# Fitting a helical minibinder to ribosomal protein uS9

A tyrosine lay exposed on a β-sheet, with a leucine and a valine nearby and lysines and arginines around the edges. That patch was our binding site on uS9, a protein of the bacterial small ribosomal subunit, and we will follow a series of variants of a 78-residue minibinder against it. Nothing was measured at the bench; all structures and effects on binding were a model's predictions.

The target sequence: MEVIHKIGRRKTAVARVYLKDGSGKITVNKKDFVDYFPTATLQYKVNQPLVLTGNDGKFDILVNVYGGGVTGQAEAIRLAISRAMCTLDSEDTEESEDGRATGNRGILKPEGLLTRDPRMVERKKFGQKKARKKFQFSKR

The starting binder: QMSPEEFLEMIERGIAKGLLEWEDFYIYMDYETAMDILREKLAEGRISDEEFRRLVREINERFDRQIAYLQRKIRERQ

Predicted starting complex, target first:
């Protein structure tokens, strides 16, 4: 399985997550998940999209998170993981006629765990033609 | 010289072959986070184009050593 990467934003918190098949180990800002988020409420928020989609214990996850407060960070991570779960849906998960309750997206969207960032989507579409130029800044 | 895409590919291949650790992915993640922050500042008008270019050079210089570390780790384990 290729590594899945996603970004989640909540208030001023920004989380970037990377997932691969694994044993359920979650690392946040280079610390073990329970050391970074020591309360059950925060841990529940981060685990929620995994539990809802039946994927707890299946992935190793690395997280960089910055900005906001600790609750906003947990919620940003939750959004990023929710989006990652949606990439696991096959392209033909829309087999049901109404398109609802299909795949991980059908589970997570009603819970409010797939909040869209309109600026991210709009920027990707319009910047594609120009943004493909090489940034000389990425050279060594 | 390495683009961010080449950097990601190098790390993904190294992890898949057992030549790099999963946690080495944080080197790529730290670079992307630093670049995201600078791009946000530029878009918000908090830094000029000239300051952006200068800060990107500084970020790239920091990551050159980390890239060299990863490349050596791959070579030594092949």
């Amino acid at each position: 399985m290729e590594v899945i990467h996603k970004i989640g934003r909540r208030k001023t918190a920004v989380a970037r997550v990377y997932l691969k098949d694994g044993s359920g180990k979650i690392t946040v800002n280079k610390k073990d998940f329970v050391d970074y988020f020591p309360t059950a409420t925060l841990q529940y928020k981060v685990n929620q999209p995994l539990v809802l989609t039946g994927n707890d214990g299946k992935f190793d996850i690395l997280v960089n998170v910055y900005g906001g407060g600790v609750t906003g960070q947990a919620e940003a991570i939750r959004l990023a993981i929710s989006r990652a779960m949606c990439t696991l849906d096959s392209e033909d998960t829309e087999e049901s006629e109404d398109g609802r309750a299909t795949g991980n997206r059908g589970i997570l969207k009603p819970e409010g765990l797939l909040t869209r960032d309109p600026r991210m989507v709009e920027r990707k579409k319009f910047g594609q033609k120009k943004a493909r130029k090489k940034f000389q800044f990425s050279k060594r | 010289q390495m683009s961010p895409e080449e950097f990601l590919e190098m790390i993904e291949r190294g992890i898949a072959k057992g030549l790099l650790e999963w946690e080495d992915f944080y080197i790529y993640m730290d670079y992307e986070t630093a670049m995201d922050i600078l791009r946000e500042k530029l878009a918000e008008g908090r830094i000029s184009d000239e300051e952006f270019r200068r800060l990107v050079r500084e970020i790239n210089e920091r990551f050159d050593r980390q890239i060299a570390y990863l490349q050596r780790k791959i070579r030594e384990r092949q």

The tyrosine was target Y18, and its neighbours were L62 and V3. The binder laid its second helix across them, presenting W22, F25, Y26 and M29, while its acidic side chains reached target R9, R16, K25 and K30. Each round made one or two replacements in the running best and was judged against it.

## Round 1: W22->E

We begin with W22->E, which gave a large predicted loss. The tryptophan had rested against target V3, Y18, L19, K20, D60 and L62, and with glutamate the binder could not be placed reliably. A small, charged side chain was presumably a poor substitute for a broad ring covering so much nonpolar surface.

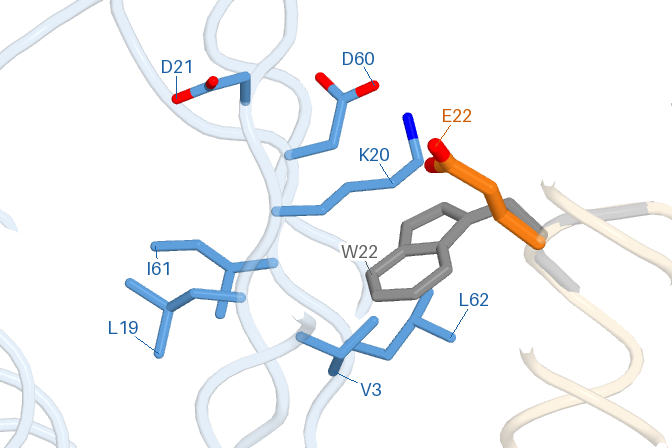
W22->E laid onto the earlier pose, with the old side chain gray, the new one orange, and target residues including V3, K20 and L62 blue. These views use one predicted model apiece and draw its polar contacts as dashes; the text goes by what most predictions agree on, which may be fewer bonds.

## Round 2: M2->T + M29->D

The pair M2->T + M29->D made a far poorer predicted binder, with no dependable pose. Binder M2, in a loop, had no regular partner, whereas M29 had nestled against target Y18, L62, V63 and N64, its backbone hydrogen-bonding to N64. Burying a charge there was the likelier problem, although the replacements were not separated.

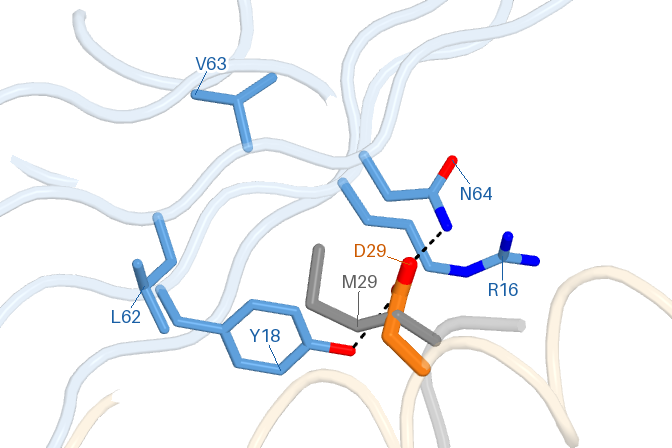
M29->D beside target Y18, L62, V63 and N64.

## Round 3: G14->A

G14->A, in the first helix, brought a predicted gain and became the running best. Neither residue held a lasting contact with the target, though the binder shifted and its F25 left target V3. The contacts did not explain the gain; alanine favors helices more than glycine does, so it may have steadied the fold.

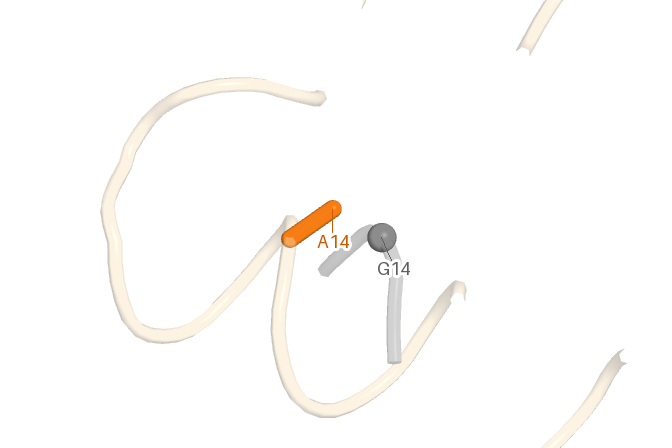
G14->A, with no target residue near enough to draw.

## Round 4: E12->N + Y26->Q

With E12->N + Y26->Q came a predicted loss. In the first helix, E12 had leaned on target V3, which asparagine only grazed. Binder Y26 had hydrogen-bonded to the target backbone at T27, N29, K30 and V63, while packing against neighbours including L62. Glutamine, in a shifted pose, managed only to touch target K30 and hydrogen-bond to N64. Either replacement could have been responsible.

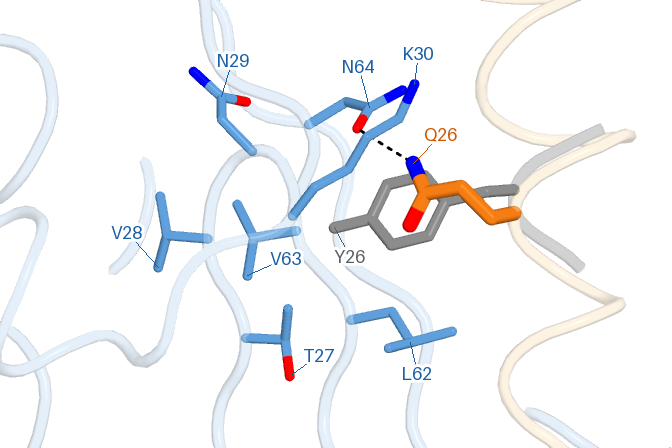
Y26->Q among target T27, N29, K30, V63 and N64.

## Round 5: Q1->D + M29->Y

Q1->D + M29->Y produced a large predicted loss, and the modelled complex became uncertain. Binder Q1 had merely brushed S138 and K139 in the target's tail. That put suspicion on position 29, where a rigid ring may not have fitted the space that flexible methionine filled beside target Y18 and L62.

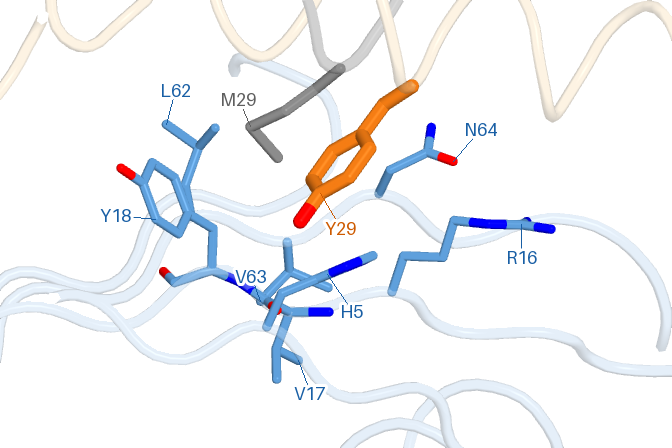
M29->Y with target R16, Y18, L62 and N64.

## Round 6: M2->W + W22->H

The variant carrying M2->W + W22->H was a much poorer predicted binder and found no convincing placement. Binder M2 had only skimmed target F137, while W22 had covered the patch around target V3, Y18 and L62. Histidine, though aromatic, was perhaps too small and polar for that job, but a contribution from position 2 could not be excluded.

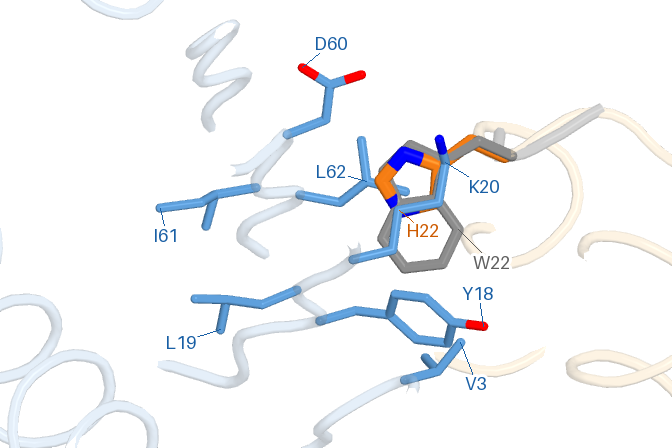
W22->H near target V3, Y18, K20 and L62.

## Round 7: W22->Y + M29->Q

Combining W22->Y + M29->Q led to a large predicted loss. Both original residues had pressed on target Y18 and L62, and without them no trustworthy pose emerged. Tyrosine kept a ring and glutamine kept roughly methionine's length, but together they probably offered too little nonpolar surface.

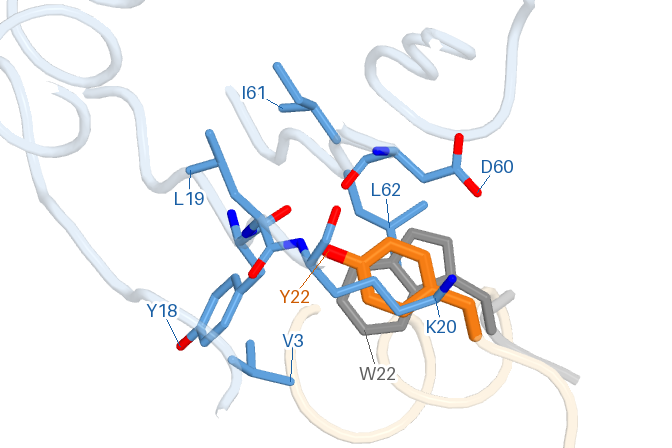
W22->Y overlaid on the earlier pose, with target V3, Y18, K20 and L62.

## Round 8: E12->N

On its own, E12->N made a poorer predicted binder. The pose moved, and the shorter side chain hardly reached target V3, where glutamate had packed. Now recall round 4: this replacement was enough for a loss by itself, so we cannot pin that earlier result on Y26->Q.

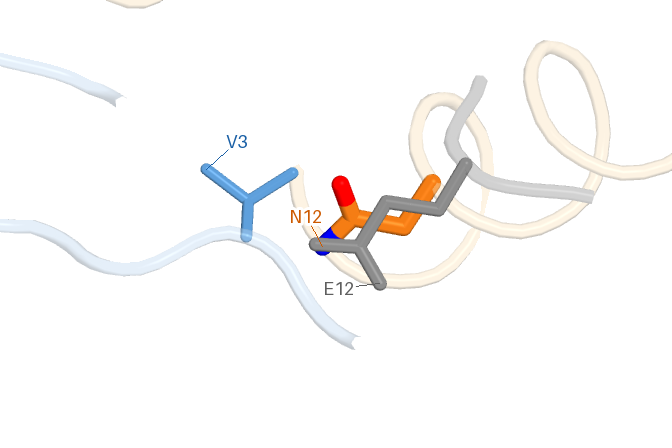
E12->N next to target V3.

## Round 9: E12->Y

At the same position, E12->Y delivered a large predicted gain and joined A14 in the running best. Glutamate had touched target V3; tyrosine lay against both V3 and M1. As the binder resettled, its I15 also met target M1, and its W22 hydrogen-bonded to the backbone of target D60. Asparagine, glutamate and tyrosine thus ranked in order of reach, suggesting that this nonpolar corner rewarded fuller coverage.

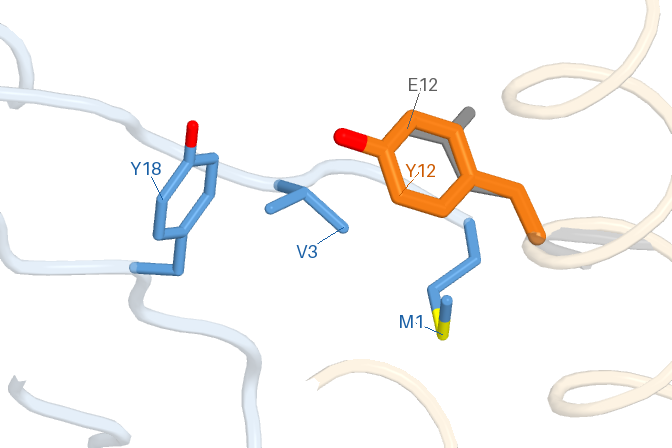
E12->Y with target M1, V3 and Y18.

## Round 10: R39->K

R39->K left predicted binding about where it was and was not kept. The arginine, on the second helix, had only glanced off target Q136, and lysine found no regular partner in the shifted pose. With the charge preserved, there was apparently little at stake.

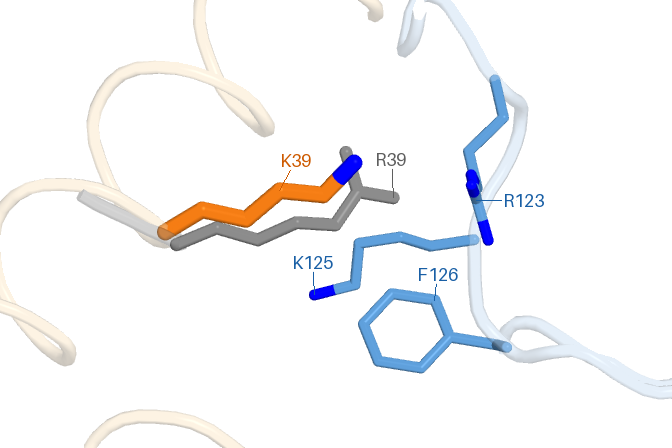
R39->K, with the old binder laid onto the new pose near target R123, K125 and F126.

## Round 11: F25->L + F63->H

F25->L + F63->H came out level in predicted binding, so the running best stood. Leucine sat against target Y18 and L62 as phenylalanine had, and position 63, on the third helix, engaged the target in neither form. The pose shifted, parting binder Y12 from target M1 and breaking the hydrogen bond from W22 to target D60. Position 25 seemed able to do without a ring.

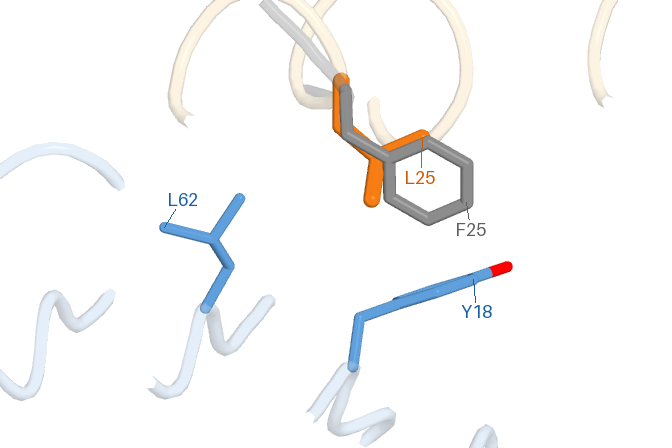
F25->L against target Y18 and L62.

## Round 12: D36->I + E40->Q

Removing two acids with D36->I + E40->Q made no clear difference to predicted binding, and neither replacement was carried forward. Isoleucine traded a salt bridge with target R16 for packing against the same residue. Glutamine gave up E40's hydrogen bond and packing with target Y66, and binder D30 lost its hydrogen bond to target N64. Either this end of the helix was tolerant, or the new packing offset the losses.

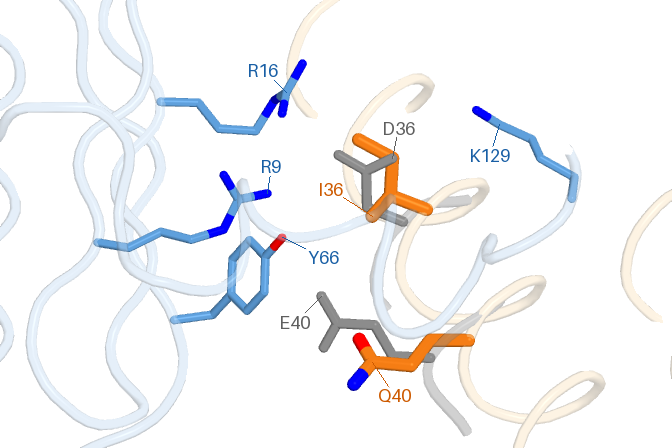
D36->I + E40->Q with target R9, R16, Y66 and K129.

## Round 13: M29->G + N60->L

A large predicted loss followed M29->G + N60->L. Binder position 60, on the third helix, had no stable contact before or after. Glycine at 29 scarcely met target Y18 and N64, and the displaced binder also lost its packing on target M1 and its hydrogen bond to target D60. Removing methionine probably left a hollow mid-interface and may have loosened the helix.

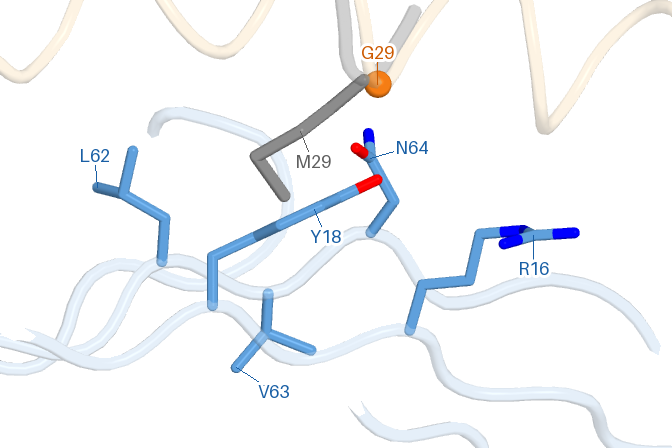
M29->G facing target Y18, L62, V63 and N64.

## Round 14: D30->G

One position along, D30->G yielded a poorer predicted binder. Aspartate had formed a salt bridge with target K30 and a hydrogen bond with N64, whereas glycine kept just a faint touch on N64. The cost plausibly came from those missing polar links, with glycine's flexibility perhaps adding to it.

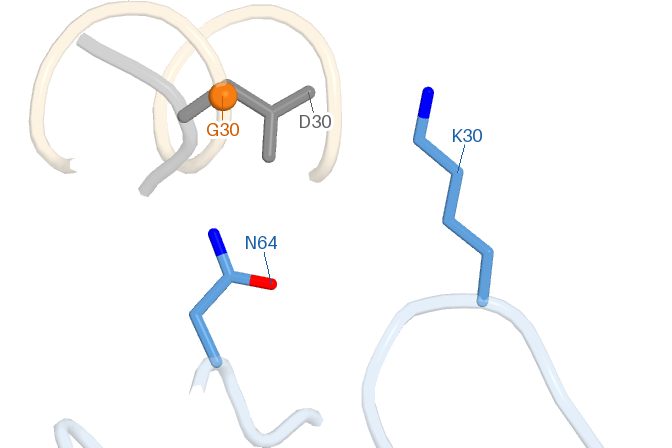
D30->G beside target K30 and N64.

## Round 15: E23->K

Reversing a charge with E23->K caused a large predicted loss. This second-helix glutamate had formed a salt bridge with target K25; lysine made only passing contact with target L62. The binder moved, and its Y12 and I15 came away from target M1. Repulsion between the two lysines was a reasonable explanation.

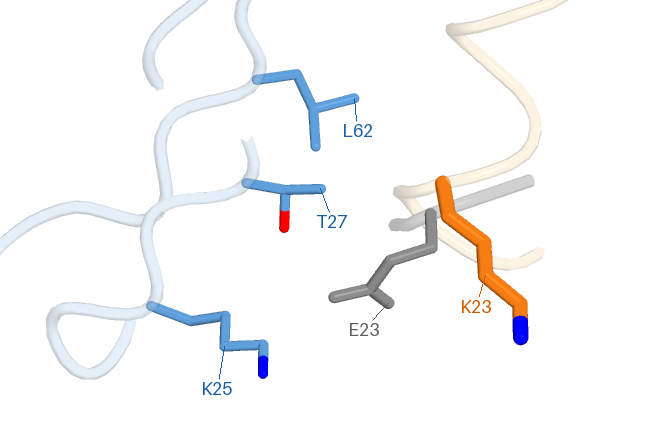
E23->K with target K25, T27 and L62.

## Round 16: D49->Y

Predicted binding was essentially unchanged by D49->Y, which was set aside. The pose shifted, but neither residue at this third-helix position settled against the target. An added ring apparently offered little without a surface to cover.

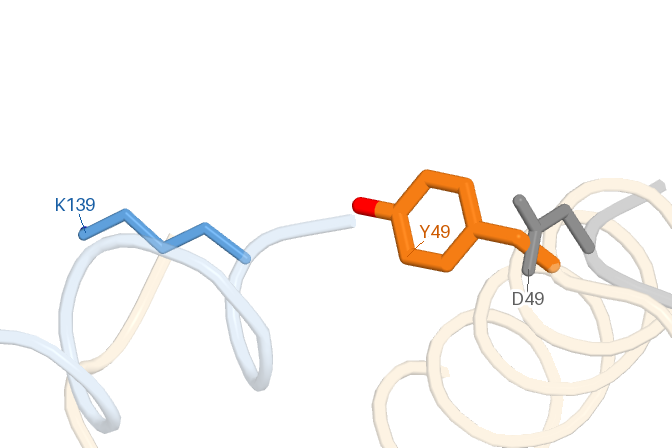
D49->Y near target K139.

## Round 17: F7->N + F25->L

F7->N + F25->L made a better predicted binder, and both replacements entered the running best. Position 7, on the first helix, had no persistent target contact either way, and leucine again took over the packing on target Y18 and L62. In the new pose, binder Y12 and I15 left target M1, and W22 lost its hydrogen bond to target D60, so the contacts did not account for the gain. Round 11 hinted that F7->N mattered, but neither replacement was tried alone.

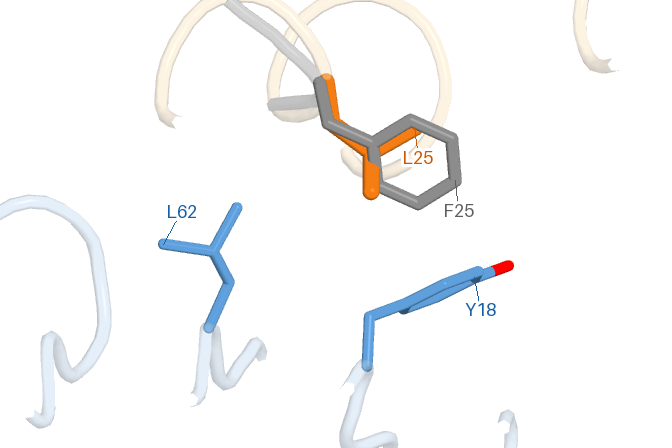
F25->L alongside target Y18 and L62.

## Round 18: W22->E

Repeated in this new background, W22->E was again a large predicted loss. Tryptophan had still covered target V3, Y18, L19, K20, D60 and L62, and glutamate left the binder without a credible pose. The accumulated replacements evidently could not make up for that ring.

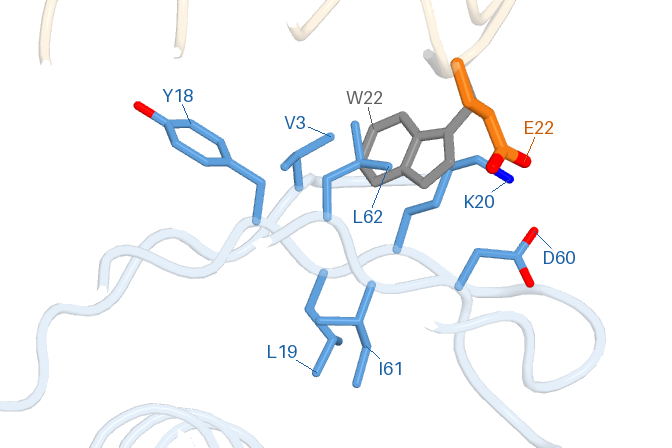
W22->E superimposed on the earlier pose, with target V3, Y18, K20, D60 and L62.

## The overall best and what uS9 asked of it

The best design came from round 17 and carried F7->N + E12->Y + G14->A + F25->L. It was a far better predicted binder than the start, with a confidently modelled interface.

Its sequence: QMSPEENLEMIYRAIAKGLLEWEDLYIYMDYETAMDILREKLAEGRISDEEFRRLVREINERFDRQIAYLQRKIRERQ

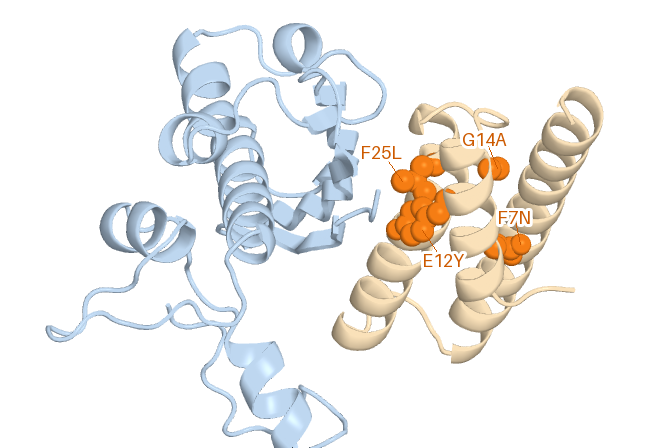
The whole final complex, with the target pale blue, the binder pale orange and the side chains that differ from the start as orange spheres.

So what should you take away? The predictions favored a nonpolar centre over target Y18 and L62: tryptophan at binder position 22, methionine at 29, and leucine or phenylalanine at 25. Beside it, they favored tyrosine at 12, against target V3. Binder Y26 supplied hydrogen bonds to the target backbone, though its worth was never isolated. Away from the target, alanine was preferred to glycine at 14, and asparagine at 7 did well in company with L25.

Around the rim, the predictions favored aspartate at 30, for target K30 and N64, and glutamate over lysine at 23, although the salt bridge to target K25 was not among the final contacts. The acids at 36 and 40 looked negotiable. The things to avoid were a positive charge at 23, asparagine at 12, glycine at 30, and disturbing W22 or M29: every variant that replaced either was a far poorer predicted binder.